Shaping a minibinder against a pentapeptide repeat protein

The starting design is a 64-residue minibinder that sets a helix and a strand against its target, a pentapeptide repeat-containing protein from Streptosporangiales (possibly a single domain of it).

Target: MQADGSVFDGCTYGLLKVEGGDWSYVGLAGADLRGSVFRGTRLREADLSGARLEGAELRRADLSGASLRGADLTRCDLRGSDLSTLDPLTVTLKNAIIDPFQATVVAGALGLDVRE

Starting design: MSLEEAIERAREYLRALLQLKIERRGRYFVAEEEVYEEDGRVYVRATVIDAGGDVSIVEVEVPQ

The binder's third strand pairs with the target through backbone hydrogen bonds, from Val55, Ile57, Glu59 and Glu61 to target Gly21, Glu19, Lys17 and Leu15. Its first helix covers target Phe8, Tyr13, Leu16 and Trp23 and reaches along the loop from target Asp22 to Leu28. All structures and binding outcomes here are computer predictions, not measurements. Each mutant carries binder substitutions made in the working design, the best so far, and is compared with it.

1. Is predicted binding impaired by Tyr13→Leu/Ile57→Asn/Val60→Leu? Yes, it is impaired. Binder Leu13 still touches target Tyr13, Asn57 keeps the backbone bond to target Glu19, and position 60 shifts from target Gly14 to Leu16. Asparagine may suit the strand poorly, but the three effects cannot be separated.

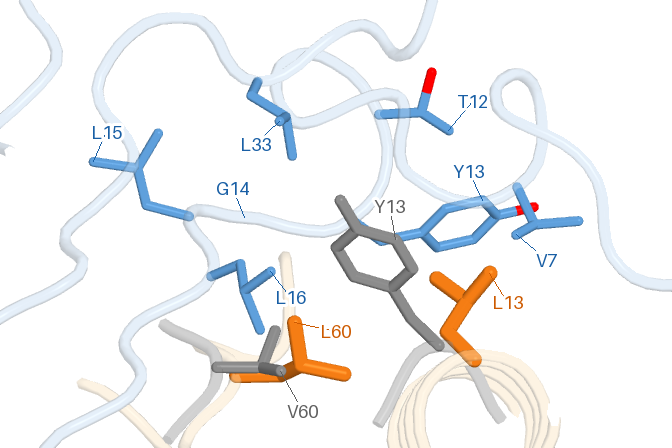
Tyr13→Leu/Val60→Leu near target Tyr13, Gly14 and Leu16, with old side chains gray, new ones orange and target residues blue. Dashes in these pictures mark polar contacts in a single prediction; the text follows the consensus of the predictions, so the two can differ.

2. What is the expected affinity change for the Tyr13→Trp mutant? A decrease. The larger ring leaves target Tyr13 for target Val7, Phe8 and Leu16, while the binder's strand loses packing against target Lys17 and Gly14. Accommodating tryptophan may disturb the neighboring strand.

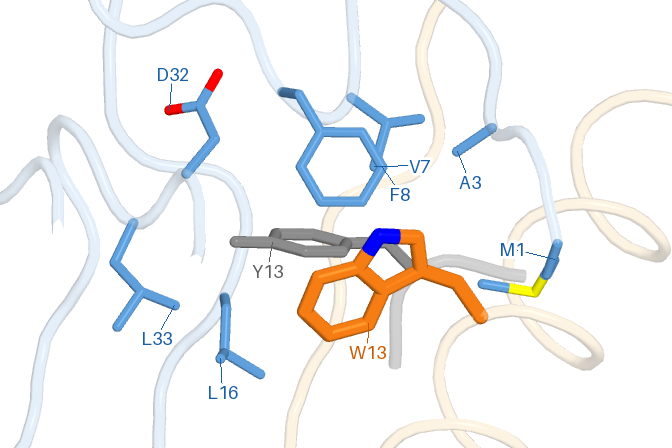
Tyr13→Trp beside target Val7, Phe8 and Leu16.

3. After Arg25→Gln, is the binder predicted to bind more or less avidly? More avidly, and this becomes the working design. Arginine's salt bridge to target Asp22 gives way to hydrogen bonds with the backbone of target Asp22 and Ser24. Glutamine's shorter side chain can both donate and accept hydrogen bonds, which may suit this loop better.

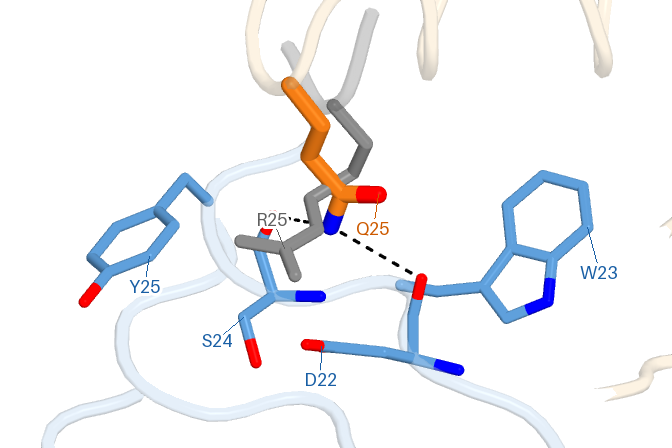
Arg25→Gln beside target Asp22, Trp23 and Ser24.

4. Good or bad for predicted binding: Tyr13→Gln/Leu20→Ile? Neither, so the working design stays. Binder position 13 trades packing on target Phe8, Tyr13 and Gly14 for contact with target Gly10, including a hydrogen bond to its backbone. Binder Ile20 keeps target Phe8, Val26 and Leu28 but loses Ala3. The gains and losses may cancel.

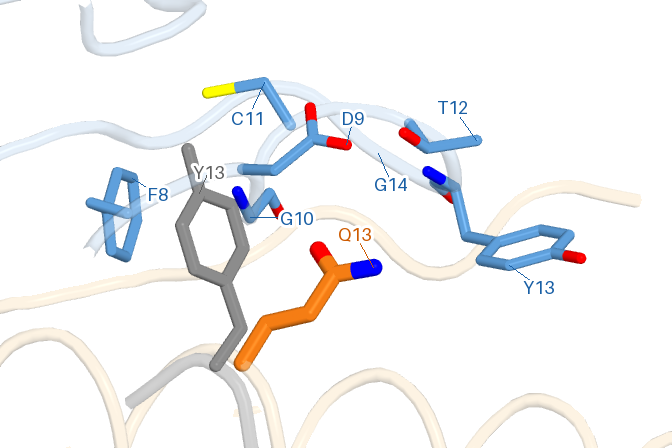
Tyr13→Gln beside target Phe8, Gly10 and Tyr13.

5. Is modelled binding impaired by Arg9→Glu/Lys21→Phe/Gln25→Arg? Yes, it weakens. Binder position 9 stays marginal, and Phe21 retains target Trp23 but loses lysine's hydrogen bond to the target Asp22 backbone. Binder Arg25 restores the salt bridge at the cost of glutamine's bonds. Undoing the earlier gain probably contributes.

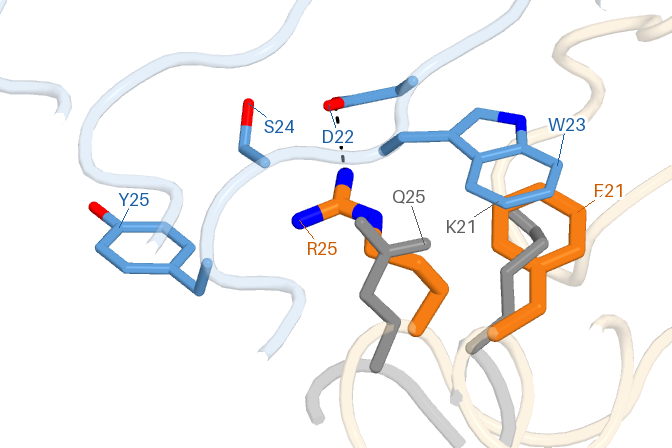
Lys21→Phe/Gln25→Arg beside target Asp22, Trp23 and Ser24.

6. What affinity change is expected for Leu20→Arg/Lys21→Glu? A decrease. Binder position 20 gives up target Ala3, Phe8, Val26 and Leu28, and position 21 leaves target Asp22 and Trp23. Both now bond to the backbone of target Gly27 in a shifted pose. Charged arginine plausibly fits leucine's nonpolar site badly, though the charge reversal beside it may matter too.

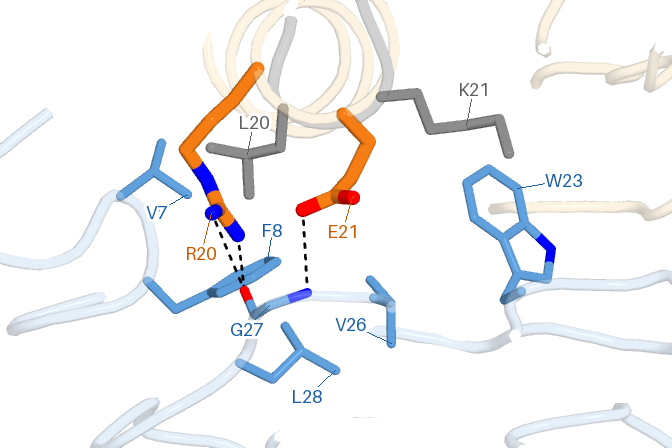
Leu20→Arg/Lys21→Glu near target Trp23, Val26 and Gly27, with the old binder laid onto the new pose.

7. After Ile57→Met/Val58→Gly, should the modelled binder hold on more or less avidly? Far less avidly. Binder Ile57 normally pairs with target Glu19, and Val58 rests on target Val18 and Trp23. The mutant cannot be placed reliably, so its contacts are unknown. Glycine removes a packing side chain and may loosen the strand, but methionine could share the blame.

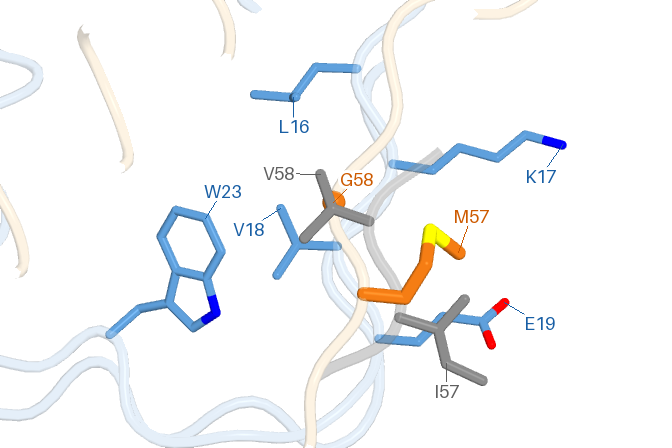
Ile57→Met/Val58→Gly near target Val18, Glu19 and Trp23.

8. Is Lys21→Phe/Ile57→Leu good or bad for computed binding? Bad. Binder Leu57 preserves the pairing with target Glu19, while Phe21 again lacks the bond to target Asp22. Binder Leu20 also slips off target Phe8 and Leu28, suggesting a less well seated helix.

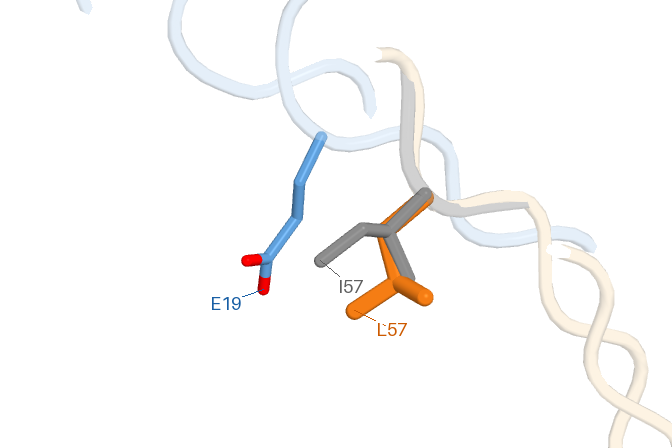
Ile57→Leu opposite target Glu19.

9. Does Arg24→Lys impair predicted binding? No, binding is preserved, and the working design is unchanged. Lysine still lies against target Tyr25 but lacks arginine's hydrogen bond to that residue's backbone. That bond therefore seems dispensable.

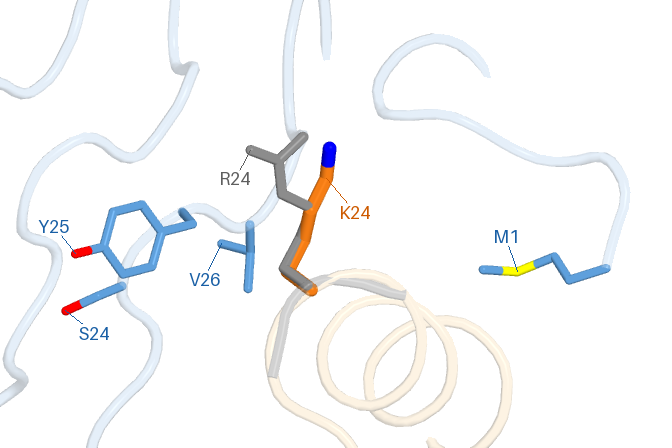
Arg24→Lys beside target Tyr25 and Val26.

10. What is the expected affinity change for Lys21→Phe alone? A decrease. The ring contacts target Trp23, as lysine does, but cannot hydrogen-bond to the target Asp22 backbone. Binder Gln25 also loses its bond to target Ser24. Lysine probably suits this spot because it combines a hydrocarbon stem for packing with a polar tip for the loop.

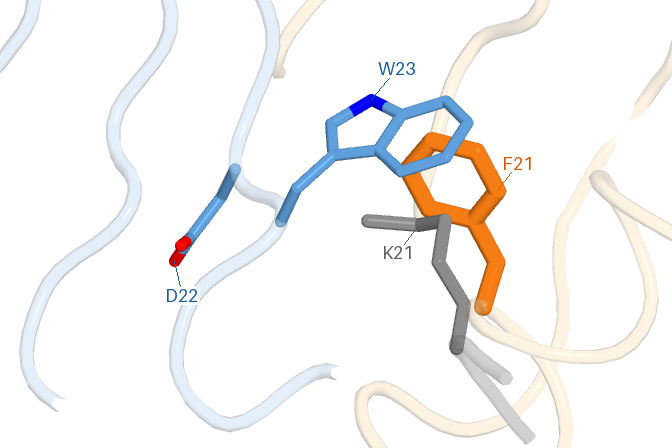
Lys21→Phe beside target Asp22 and Trp23.

11. After Arg9→Glu, is modelled binding more or less avid? Apparently neither, and the substitution is not kept. Binder Arg9 only grazes target Thr12 and Tyr13, and glutamate makes no lasting contact. Charge seems to matter little at this edge.

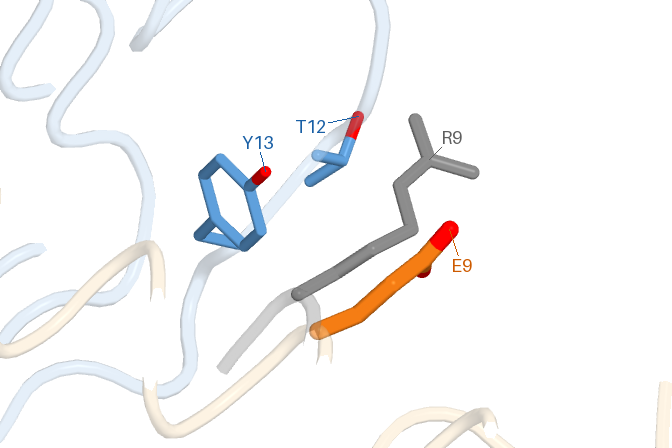
Arg9→Glu near target Thr12 and Tyr13.

12. Good or bad for predicted binding: Ser56→Thr? Neither good nor bad, so serine stays. Threonine keeps the hydrogen bonds to target Trp23 and the Gly20 backbone, and adds one to the target Glu19 backbone. Lost packing elsewhere, including binder Val58 on target Val18, may offset the addition.

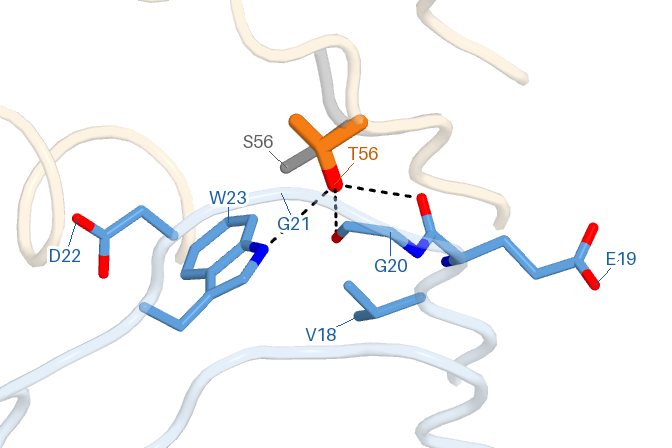
Ser56→Thr beside target Glu19, Gly20 and Trp23.

13. Is computed binding impaired by Glu61→Gln? Not at all; it is enhanced, and Gln61 joins the working design. The backbone bond to target Leu15 remains, and glutamine also packs against that residue. A neutral amide may sit more easily beside leucine than a charge does, although helix contacts shift too, leaving the cause uncertain.

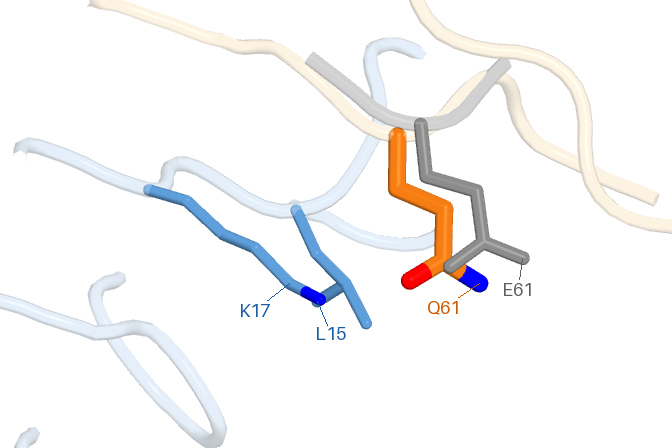
Glu61→Gln beside target Leu15 and Lys17.

14. What affinity change is expected from Ile57→Thr? A decrease. Both residues make the same backbone bond to target Glu19, so the direct contacts do not explain the result. Isoleucine's larger nonpolar side chain may help support the binder's strand.

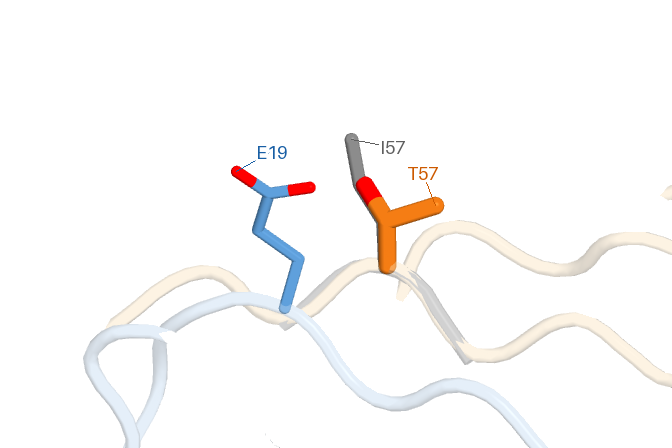
Ile57→Thr opposite target Glu19.

15. After Ala10→Leu, is the binder expected to bind more or less avidly? Far less avidly, it seems. Binder Ala10 only brushes target Tyr13, and leucine finds no stable target contact. Yet binder Tyr13 loses target Tyr13, Gly14 and Leu16. The added bulk, about one helical turn away, may displace it or alter how the helix sits.

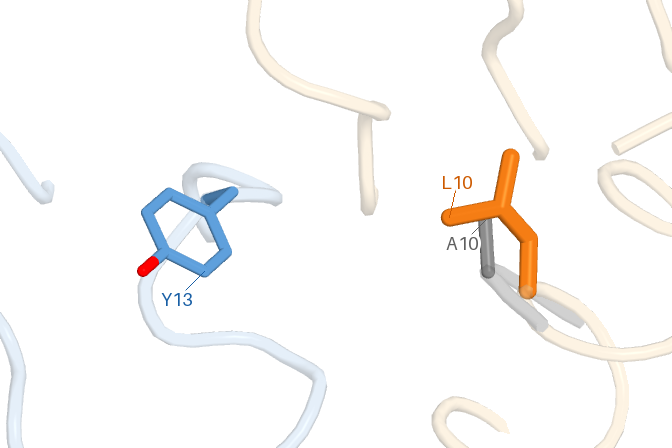
Ala10→Leu near target Tyr13.

16. Is Tyr13→Lys/Arg24→Ala good or bad for predicted binding? Good, and both are carried forward. Binder Lys13 keeps tyrosine's packing on target Phe8 and Tyr13, loses target Leu16, and adds hydrogen bonds to the backbone of target Phe8 and Gly14. Binder Ala24 keeps target Tyr25 and adds Val26, while binder Leu17 and Leu20 regain target Phe8. New polar bonds or a closer helix fit could each help; neither substitution is tested alone.

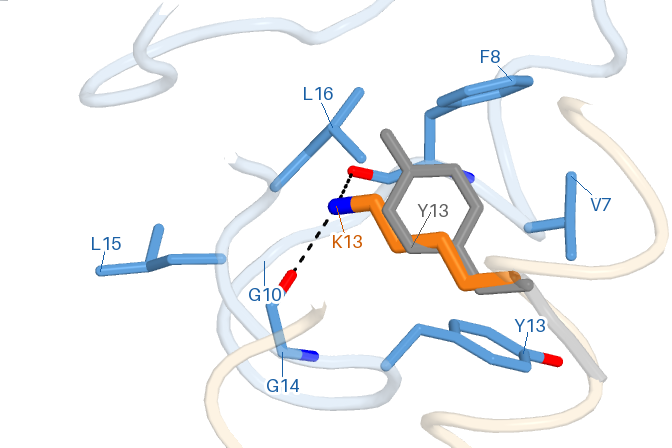
Tyr13→Lys beside target Phe8, Tyr13 and Gly14.

17. Is modelled binding impaired by Leu17→Ile/Ile22→Glu/Ala31→Pro? No, it improves, and all three enter the working design. Binder Ile17 covers target Phe8, Leu16 and Trp23 just as leucine does, and positions 22 and 31 have no persistent target contact before or after. Binder Ala16 gains target Phe8, and binder Gln19 and Leu20 reach target Met1. The helix may settle differently, but the contacts do not show which substitution is responsible.

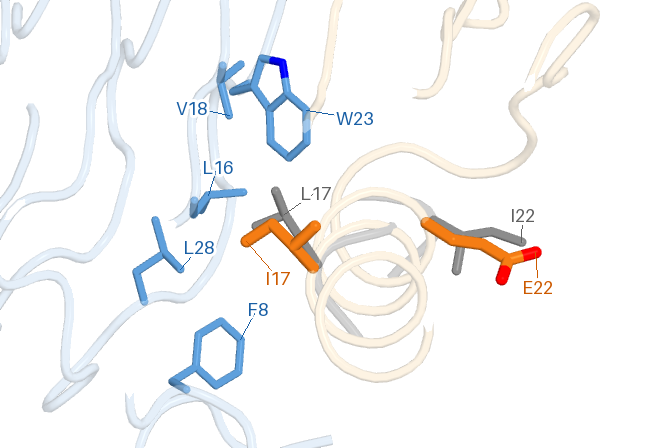
Leu17→Ile/Ile22→Glu with target Phe8, Leu16 and Trp23.

18. What is the expected affinity change for Leu20→Ala/Lys21→His? A large decrease. Binder His21 keeps lysine's contacts with target Asp22 and Trp23. Binder Ala20 loses target Met1, Ala3 and Phe8 and merely skims target Val26 and Gly27, while binder Lys13 also lets go of target Phe8. Lost nonpolar bulk is the likelier cause, though histidine may contribute.

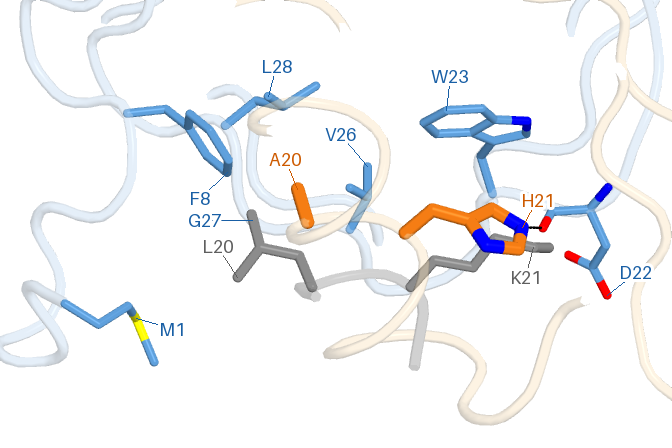
Leu20→Ala/Lys21→His near target Met1, Phe8, Asp22 and Trp23.

19. After Ile17→Thr, is predicted binding more or less avid? Apparently neither; it looks unchanged, so isoleucine stays. Threonine retains target Leu16 and Trp23 but loses target Phe8. Its smaller branched side chain seems to cover enough of the patch.

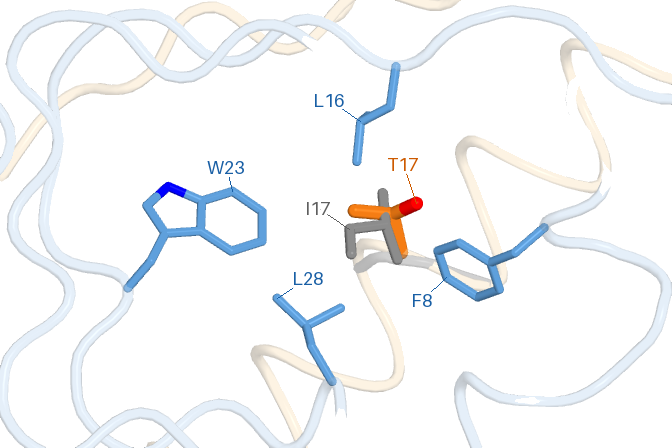
Ile17→Thr beside target Phe8, Leu16 and Trp23.

The best design overall is mutant 17, which carries Tyr13→Lys/Leu17→Ile/Ile22→Glu/Arg24→Ala/Arg25→Gln/Ala31→Pro/Glu61→Gln. It is predicted to bind far better than the starting design, with a confidently modelled interface.

Final design: MSLEEAIERAREKLRAILQLKEEAQGRYFVPEEEVYEEDGRVYVRATVIDAGGDVSIVEVQVPQ

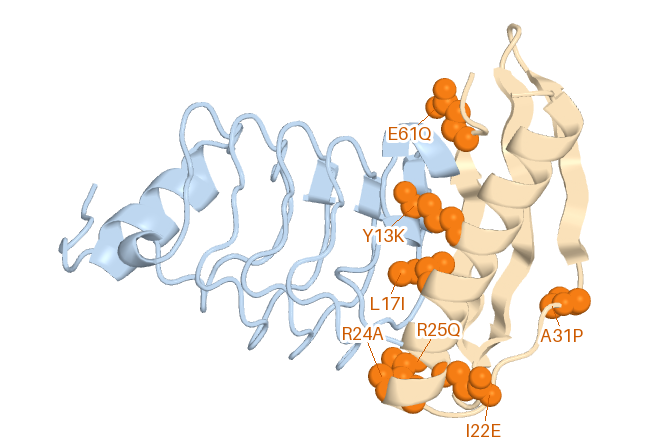
The final complex, with the target pale blue, the binder pale orange and side chains that differ from the start as orange spheres.

For this target, the predictions favor a paired strand beside a helix that supplies both packing and hydrogen bonds. Binder positions 55, 57, 59 and 61 carry the backbone pairing, with isoleucine preferred over threonine at 57 and glutamine over glutamate at 61. A small hydroxyl side chain at 56 and valine at 58 meet target Trp23.

On the helix, they favor a leucine-sized nonpolar residue at 20 near target Phe8, while 17 accepts isoleucine or threonine over target Leu16 and Trp23. Around these, binder Lys13, Lys21 and Gln25 offer polar tips to the target's backbone, and at 25 this fares better than a salt bridge. Positions 9 and 24 are more forgiving.

The predictions argue against bulk at binder position 10, tryptophan at 13 and phenylalanine at 21. On the less direct evidence of combined substitutions, they also disfavor alanine or arginine at 20 and glycine at 58.